# Fitting a minibinder to an actinomycete MABP domain

This site mixes hydrophobic side chains with acidic ones and with the polar backbone of strands and loops. The chemical problem is to cover the greasy parts without leaving buried polar groups short of partners. The target is an MABP domain-containing protein from Actinomycetes, and the binder is a helical protein of 73 residues. Every structure and binding outcome here is a computational prediction, not a measurement.

Target sequence: MSGVTNLTVLVDDEPTPDGWIKIGKDLNAGAGGAYLYFAYEKGSGAPITNIIFLLSKDESAPPSYHRIDVDLNKGAGGAYIYAAFTREAHLGSPIDDLDVILGDNSGIQPQAPWRRIDVDLNKGAGGKYVYLVYRNA

Starting binder: QSKDDDDDDYDFFKQYLRYLEAQYKQYLSPFLNVLNSPDVSKEEIMAWFQWFAKRMKKLERLKRKARKAAKKQ

Co-folded model of the target and the binder:
């Protein structure tokens, strides 16, 4: 019934929008860049069905995806990484929760039924391995 | 003592290629969904195919550069 309907990235001291959930784990953990946090909204509207990561500042998202225009390696000197998401039902399955996991190796995994997007968001920045994880409805 | 700097550079480049390949896998599921969905327009299918093919060409260029770097060791 309640799914993840929206996603953003908060930078440094940006306040969490009213009614949104902030994931309090820094995406640049252990690196020297900006503090970056995912925040998401839950509700009964059209849920996000898939999330991907783009590796280029100037790269357009694939059809029907919305790019979040915040570099996830901001100030850390790594490659450009941007999140993008879609609400199209044919592109995935409804997501009902999000979290972030951190660790000292690339093999860290969430517990079922959570799934990991196999993209280290802190790549090349010298910090922890950082992954977005999601749960389907 | 650690291995020389050329081995470290090769290992970094190899790891970067594996990272790019992981990005590749994240795109496969939505692309396959497009191909398997009966109501998706031919325009969307073609746009996805072109978008994805551009990524494949970029990855293959990087793989060739990595293989050349490895042979110079």
């Amino acid at each position: 019934m309640s799914g993840v309907t929206n996603l953003t990235v908060l930078v440094d001291d940006e306040p969490t929008p009213d009614g949104w959930i902030k994931i309090g784990k820094d995406l640049n953990a252990g690196a020297g860049g900006a503090y970056l946090y995912f925040a998401y909204e839950k509700g009964s509207g059209a849920p996000i069905t898939n999330i991907i990561f783009l590796l280029s500042k100037d790269e357009s998202a694939p059809p029907s995806y919305h790019r979040i225009d915040v570099d996830l390696n901001k100030g850390a000197g790594g490659a450009y990484i941007y999140a993008a998401f879609t609400r199209e039902a044919h592109l995935g399955s409804p997501i009902d929760d999000l979290d972030v996991i951190l660790g000292d190796n690339s093999g860290i995994q969430p517990q079922a039924p959570w799934r990991r997007i196999d993209v280290d968001l802190n790549k090349g920045a010298g910090g922890k391995y950082v992954y977005l994880v999601y749960r389907n409805a | 003592q650690s291995k020389d700097d050329d081995d470290d550079d090769y290992d970094f480049f190899k790891q970067y290629l594996r990272y790019l390949e992981a990005q590749y896998k994240q795109y496969l599921s939505p692309f396959l969904n497009v191909l398997n969905s009966p109501d998706v327009s031919k325009e969307e299918i073609m746009a996805w195919f072109q978008w994805f093919a551009k990524r494949m060409k970029k990855l293959e260029r990087l793989k060739r550069k990595a293989r050349k770097a490895a042979k110079k060791q």

At the start, the binder's first helix lies along target I52, F53 and L55, while its second meets the loop around target E59 and P62. Each step edits the working design, the best binder so far.

## Step 1: Y16A, A22S, Q26P

Q: Is this variant predicted to outperform the starting design?

A: No, it underperforms. The model cannot place it reliably, so its contacts are unknown. Binder Y16 had no lasting contact and A22 only grazed target D118, but Q26 hydrogen-bonded to the backbone of target F53. Proline cannot supply that bond and disrupts helices, making it a plausible, unproven culprit.

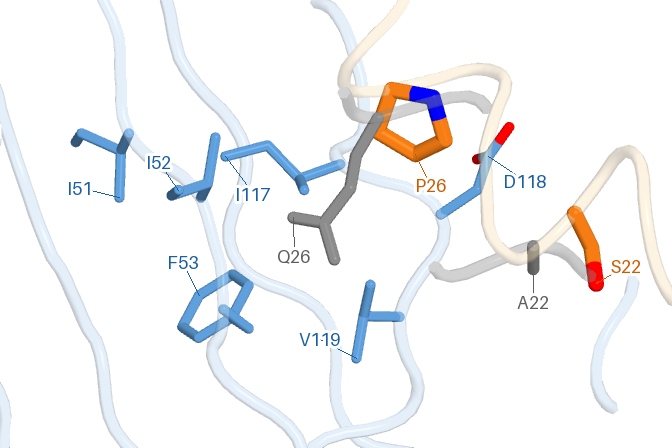
Q26P and A22S near target I52, F53 and D118, with old side chains gray, new ones orange and target residues blue. Dashes in these pictures mark polar contacts in a single prediction; the discussion ignores those that don't recur across predictions.

## Step 2: L20F, A22S, Q26K

Q: Do these edits weaken predicted binding?

A: Yes, they do. Again no trustworthy pose emerges. Phenylalanine adds bulk where binder L20 skimmed target L55, and lysine replaces the Q26 amide with a charge that may be costly to bury. Their effects cannot be separated from that of A22S.

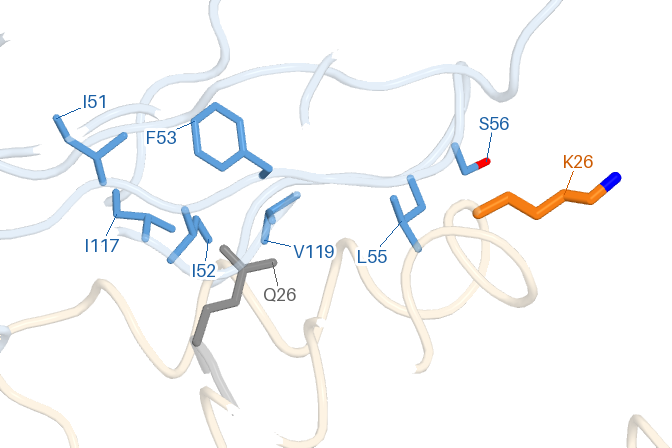
Q26K near target I51, I52 and F53, with the variant laid onto the earlier pose.

## Step 3: Q26L, Y27L, W48Y

Q: Quick check on the prediction: gain, loss or wash?

A: Loss. The placement is uncertain here too. The leucines remove side chains that hydrogen-bonded to the target F53 backbone, and tyrosine shrinks the ring that covered target P62, P63, Y65 and L91. Any of these could matter.

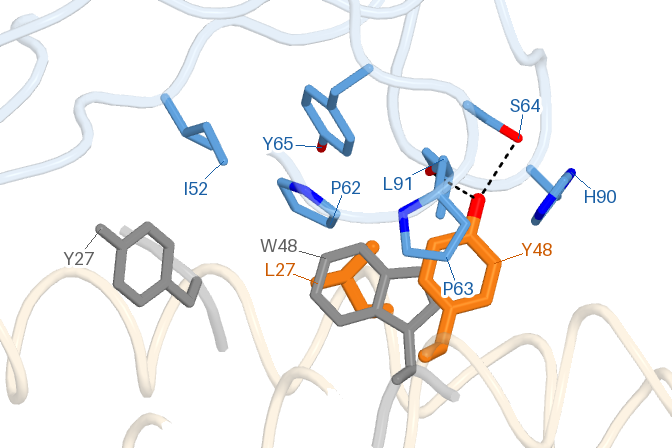
W48Y and Y27L near target I52, P62, P63 and Y65.

## Step 4: Y19N, Q23L, R55K

Q: Is this variant predicted to beat the starting design?

A: Yes, by a wide margin. The binder shifts. Its Y19 rested on target K123, whereas N19 just brushes target L55. Binder Q23 lay against target L55 and V119, yet L23 has no lasting partner. Binder K55 keeps arginine's salt bridge to target E59.

Elsewhere, binder R18 reaches target L55 and K123, binder K25 meets target D118, and binder W51 leaves target L54. These contacts do not single out a cause. All three edits enter the working design.

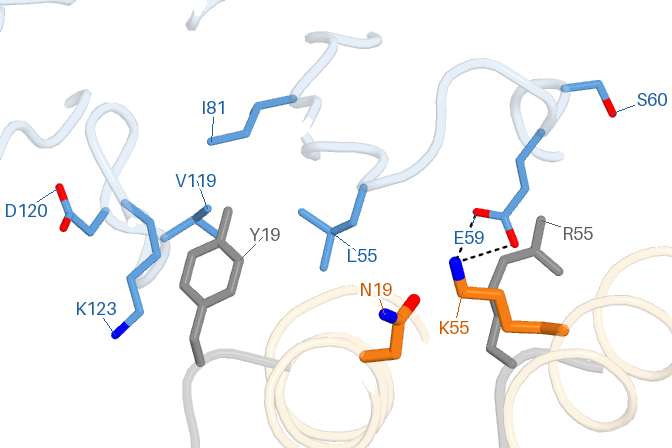
R55K and Y19N near target L55, E59 and K123.

## Step 5: F13Y, P30V, K55Q

Q: Do these edits weaken predicted binding?

A: No, they strengthen it. Binder position 13 stays off the interface. Binder V30 settles against target Y65, which proline only grazed, and removing a proline may also steady the helix. Binder Q55 trades the salt bridge with target E59 for a hydrogen bond.

The pose moves again: binder R18 and K25 lose their new contacts, Q15 engages target D120 and Y129, and N19 meets target V119. The edits share the credit and all carry forward.

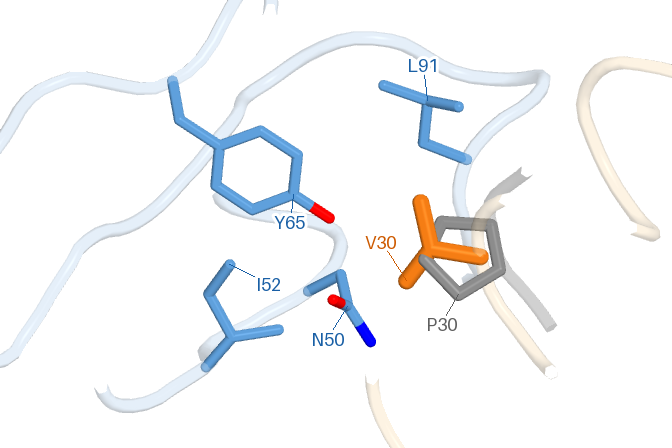
P30V near target N50, I52, Y65 and L91.

## Step 6: N19H, Q26Y, L59M

Q: Does the model call this a gain, a loss or a wash?

A: A large loss. Binder H19 keeps target V119 but drops asparagine's hydrogen bond to the target D120 backbone. Binder Y26 gives up glutamine's bonds to the backbone of target I51 and F53. Binder M59 gains a firmer hold on target L55, but in the shifted pose binder Q15 loses target D120. The missing hydrogen bonds probably outweigh the added packing.

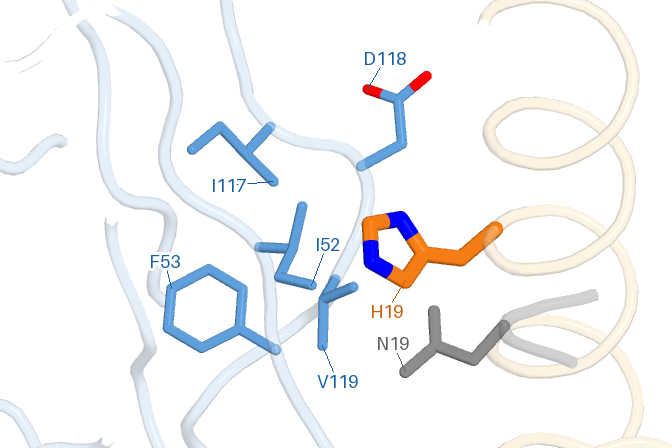
N19H near target D118 and V119, with the old binder laid onto the new pose.

## Step 7: K58A

Q: Is K58A predicted to outperform the working design?

A: No, it underperforms. Binder K58, on the second helix, formed a salt bridge with target E59, and alanine makes no lasting contact. This acidic loop residue appears to reward a positive partner.

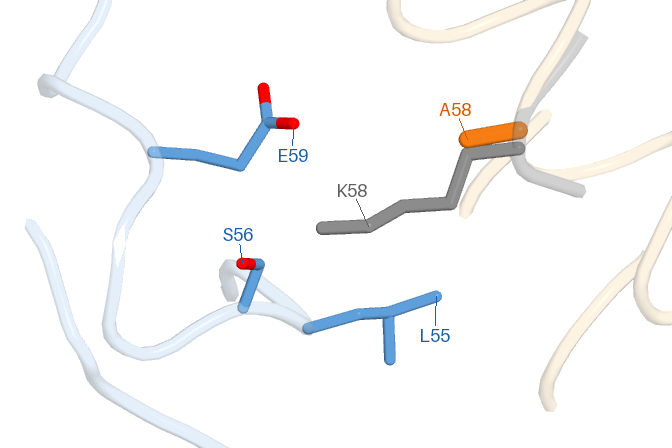
K58A near target L55, S56 and E59.

## Step 8: E44R

Q: Does E44R weaken predicted binding?

A: Yes, it does. Binder E44 hydrogen-bonded to target H90, while arginine pairs with target E88 instead. Binder N33 also gains contact with target L91. The new salt bridge apparently fails to repay the lost histidine bond.

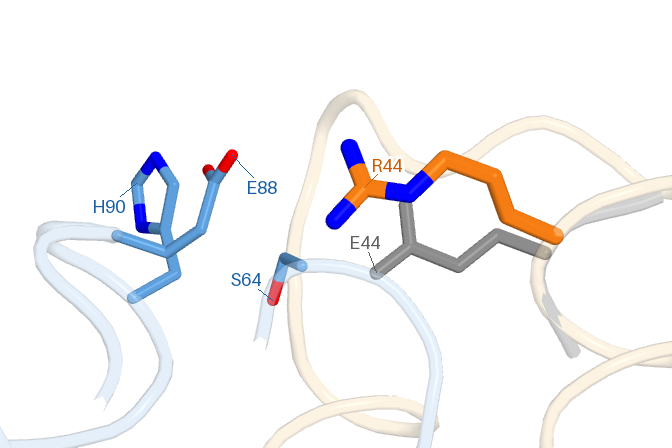
E44R near target S64, E88 and H90.

## Step 9: W51G

Q: Is W51G a predicted gain, loss or wash?

A: A large loss. Binder W51 covered target L54, A61 and P62 and hydrogen-bonded to the target S60 backbone. Glycine does neither, and the binder adopts a different pose. The indole likely anchors the second helix, though glycine may also loosen the helix itself.

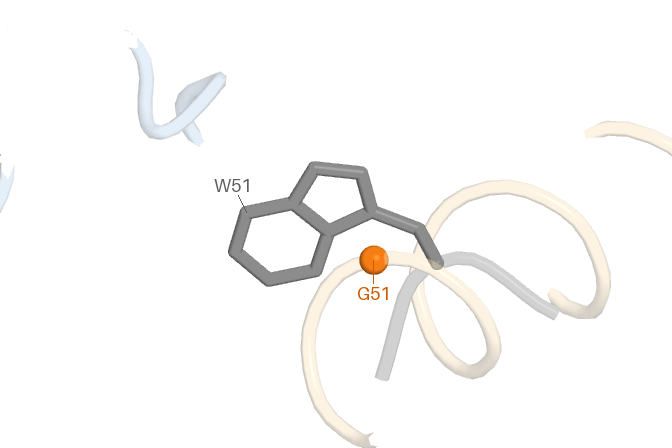
W51G with the old binder laid onto the new pose and no target residue close enough to draw.

## Step 10: L20H, A22V, V34Y

Q: Should we expect this variant to outperform the working design?

A: No, it falls far short. Binder H20 loses leucine's light touch on target L55, V22 keeps alanine's contacts with target D118 and V119, and Y34 adds a hydrogen bond to the target P63 backbone. However, the pose shifts, pulling binder Q15 off target D120 and Y129, and binder L23 off target F53. The new contacts seem to cost more valuable ones.

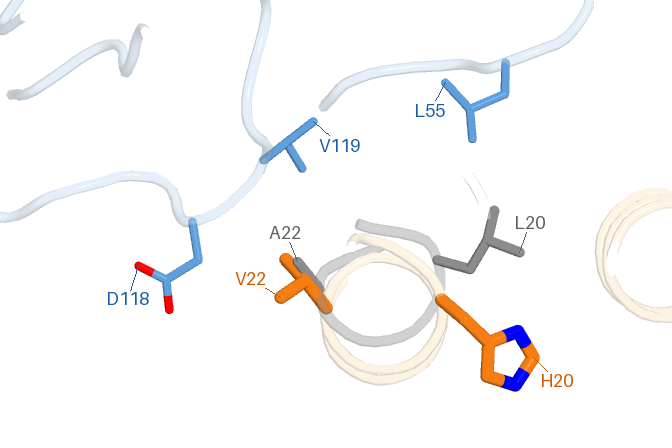
A22V and L20H near target L55, D118 and V119.

## Step 11: Q26H

Q: Does Q26H weaken predicted binding?

A: Yes, sharply. Histidine still lies against target I52 but loses glutamine's hydrogen bonds to the backbone of target I51 and F53. Binder A22 and V30 also slip off target V119 and Y65. A flexible amide that both donates and accepts seems to fit this strand as a ring cannot, consistent with the earlier variants at this position.

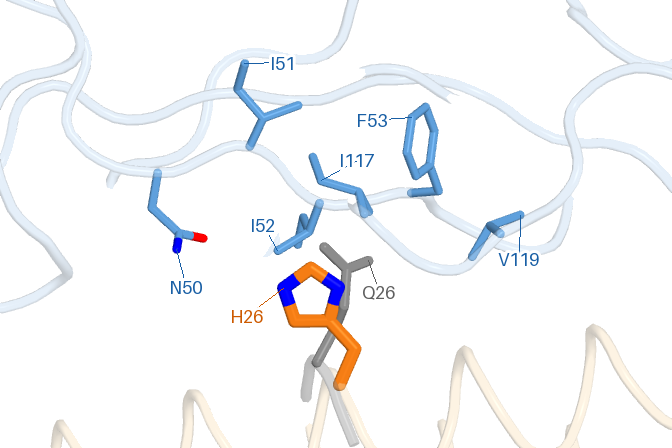
Q26H near target I51, I52 and F53.

## Step 12: Y27W

Q: Quick check on Y27W in the model: gain, loss or wash?

A: Wash. Tryptophan preserves tyrosine's hydrogen bond to the target F53 backbone while moving its packing from target L54 to L55. Either aromatic donor seems to serve, and the working design keeps tyrosine.

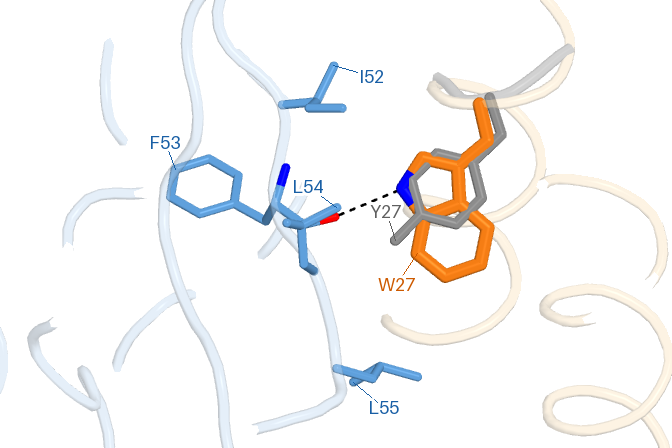
Y27W near target F53, L54 and L55.

## Step 13: Y10A, Q15F, K58L

Q: Is this variant predicted to improve on the working design?

A: No, it does far worse. Binder A10 loses a faint contact with target Y129. In a shifted pose, binder F15 lies against target D120, N122 and K123 but cannot make glutamine's hydrogen bond to D120. Binder L58 gives up the salt bridge to target E59. Hydrophobic groups probably suit these acidic partners poorly.

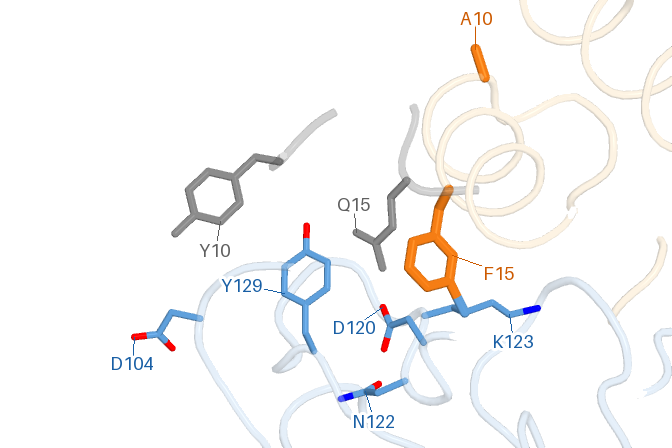
Q15F and Y10A near target D120, K123 and Y129.

## Step 14: L23I, V40Q, K58R

Q: Do these edits weaken predicted binding?

A: No, it looks unaffected. Like leucine, binder I23 sits against target F53, L55 and V119. Binder Q40 adds a hydrogen bond to valine's contact with target H90, and R58 retains the salt bridge to target E59. The main interactions survive, which may explain the tie. None of these edits is kept.

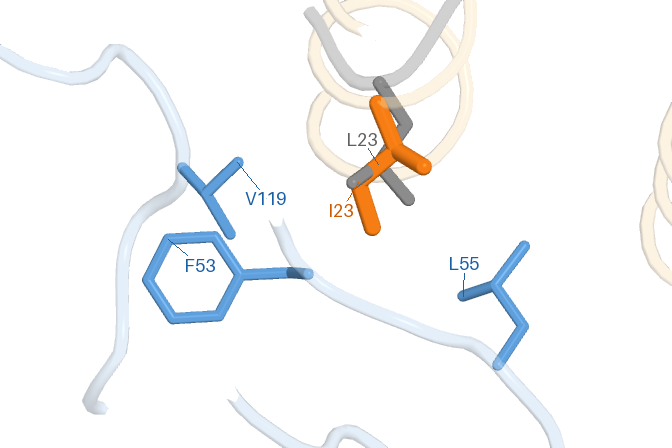
L23I near target F53, L55 and V119.

## Step 15: W48H

Q: Does W48H come out as a predicted gain, loss or wash?

A: Gain. Binder W48 spread over target P62, P63 and Y65. Histidine touches only P63 but hydrogen-bonds to its backbone, and binder N33 gains contact with target L91. Satisfying this backbone group seems worth more than the broader coverage. W48H joins the working design.

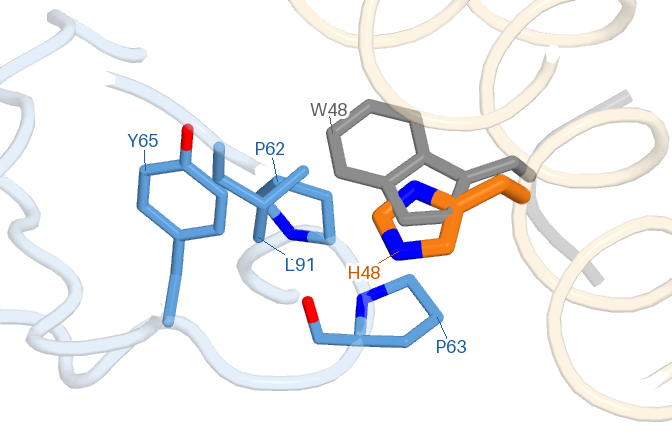
W48H near target P62, P63, Y65 and L91.

## Step 16: A22T

Q: Is A22T expected to outperform the working design?

A: No, it underperforms. Threonine meets target D118 and V119 just as alanine did, and binder Y27 gains target I52, so the contacts do not explain the loss. A branched side chain may crowd this spot or suit the helix less well.

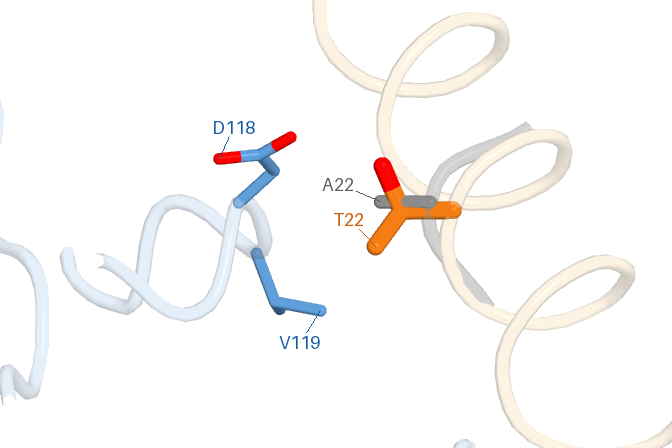
A22T near target D118 and V119.

## Step 17: Y16A

Q: Does Y16A weaken predicted binding?

A: Yes, it does. Neither side chain makes lasting contact with the target, so the interface offers no explanation. Tyrosine might support the binder's own structure.

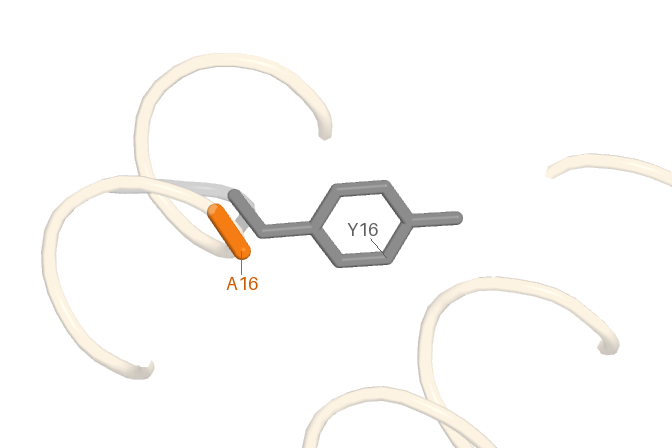
Y16A, with no target residue close enough to draw.

## Step 18: Y16A, A22T, Y24K

Q: Gain, loss or wash for this combination in the model?

A: A large loss. Binder A16 now grazes target L55, T22 retains target D118 and V119, and position 24 stays off the interface. The pose slides, separating binder Q15 from target D120, and binder L23 from target F53 and V119. Y16A and A22T each hurt alone, so their costs may add up, while the share of Y24K is unknown.

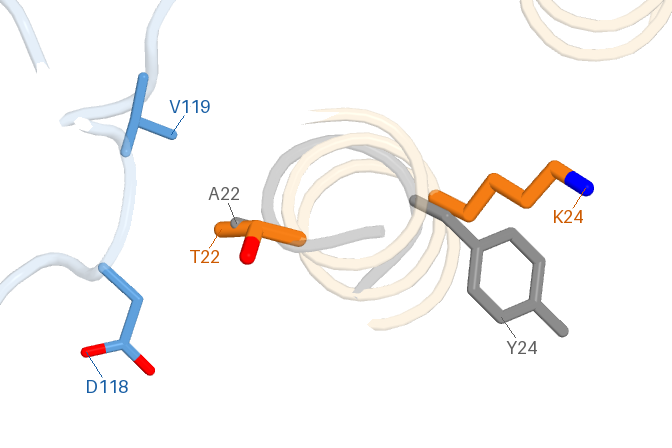
A22T and Y24K, with target D118 and V119.

## Step 19: W51A, Q55M, K58I

Q: Is this variant predicted to beat the working design?

A: No, it trails badly. Binder A51 keeps only target P62 from tryptophan's broad footprint and loses the bond to the target S60 backbone. Binder M55 and I58 still touch target E59 but cannot hydrogen-bond or pair with its charge. Binder Q26 also loses its bond to target I51. The result fits the earlier losses at binder positions 51 and 58.

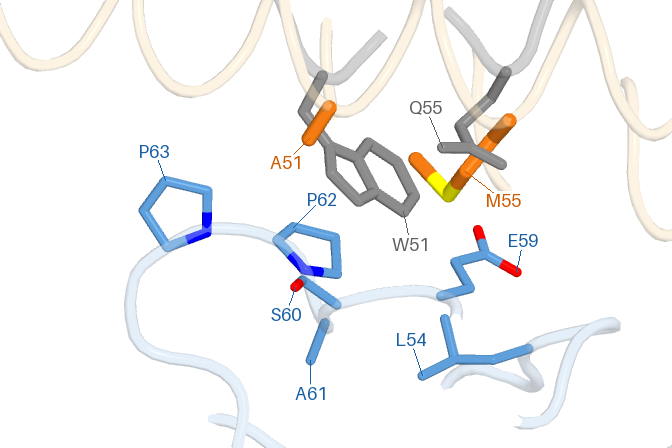
W51A and Q55M near target E59, S60 and P62.

## What this target wants from a binder

The best design comes from step 15 and is predicted to bind far better than the start, with a confidently modelled interface. It carries F13Y, Y19N, Q23L, P30V, W48H and R55Q.

Final binder: QSKDDDDDDYDFYKQYLRNLEALYKQYLSVFLNVLNSPDVSKEEIMAHFQWFAKQMKKLERLKRKARKAAKKQ

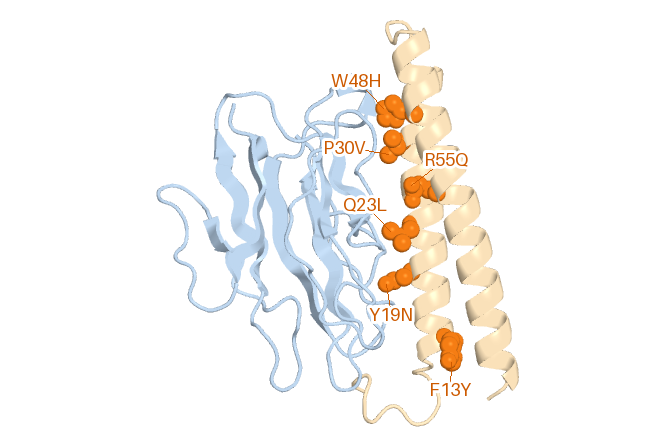
The final complex, with the target pale blue, the binder pale orange and side chains that differ from the start as orange spheres.

On the first helix, the predictions favor glutamine at binder 26 and an aromatic hydrogen-bond donor at 27, both bonded to the target strand's backbone. Leucine or isoleucine at 23 covers target F53, L55 and V119, with a small alanine alongside at 22. Binder Q15 and N19 bond to target D120, and V30 meets target Y65, though none was tested alone. The unedited binder K3 also forms a salt bridge with target D120 in the final model.

On the second helix, they favor tryptophan at binder 51 over the target's P62 loop, histidine at 48 for the target P63 backbone, and glutamate at 44 for target H90. Target E59 takes lysine or arginine at 58, with glutamine nearby at 55.

The predictions argue against replacing Q26, shrinking W51 or Y16, enlarging A22, reversing the charge at 44, or facing the target's acidic residues with hydrophobic side chains. Here, an added contact is seldom predicted to make up for a lost hydrogen bond to the target backbone.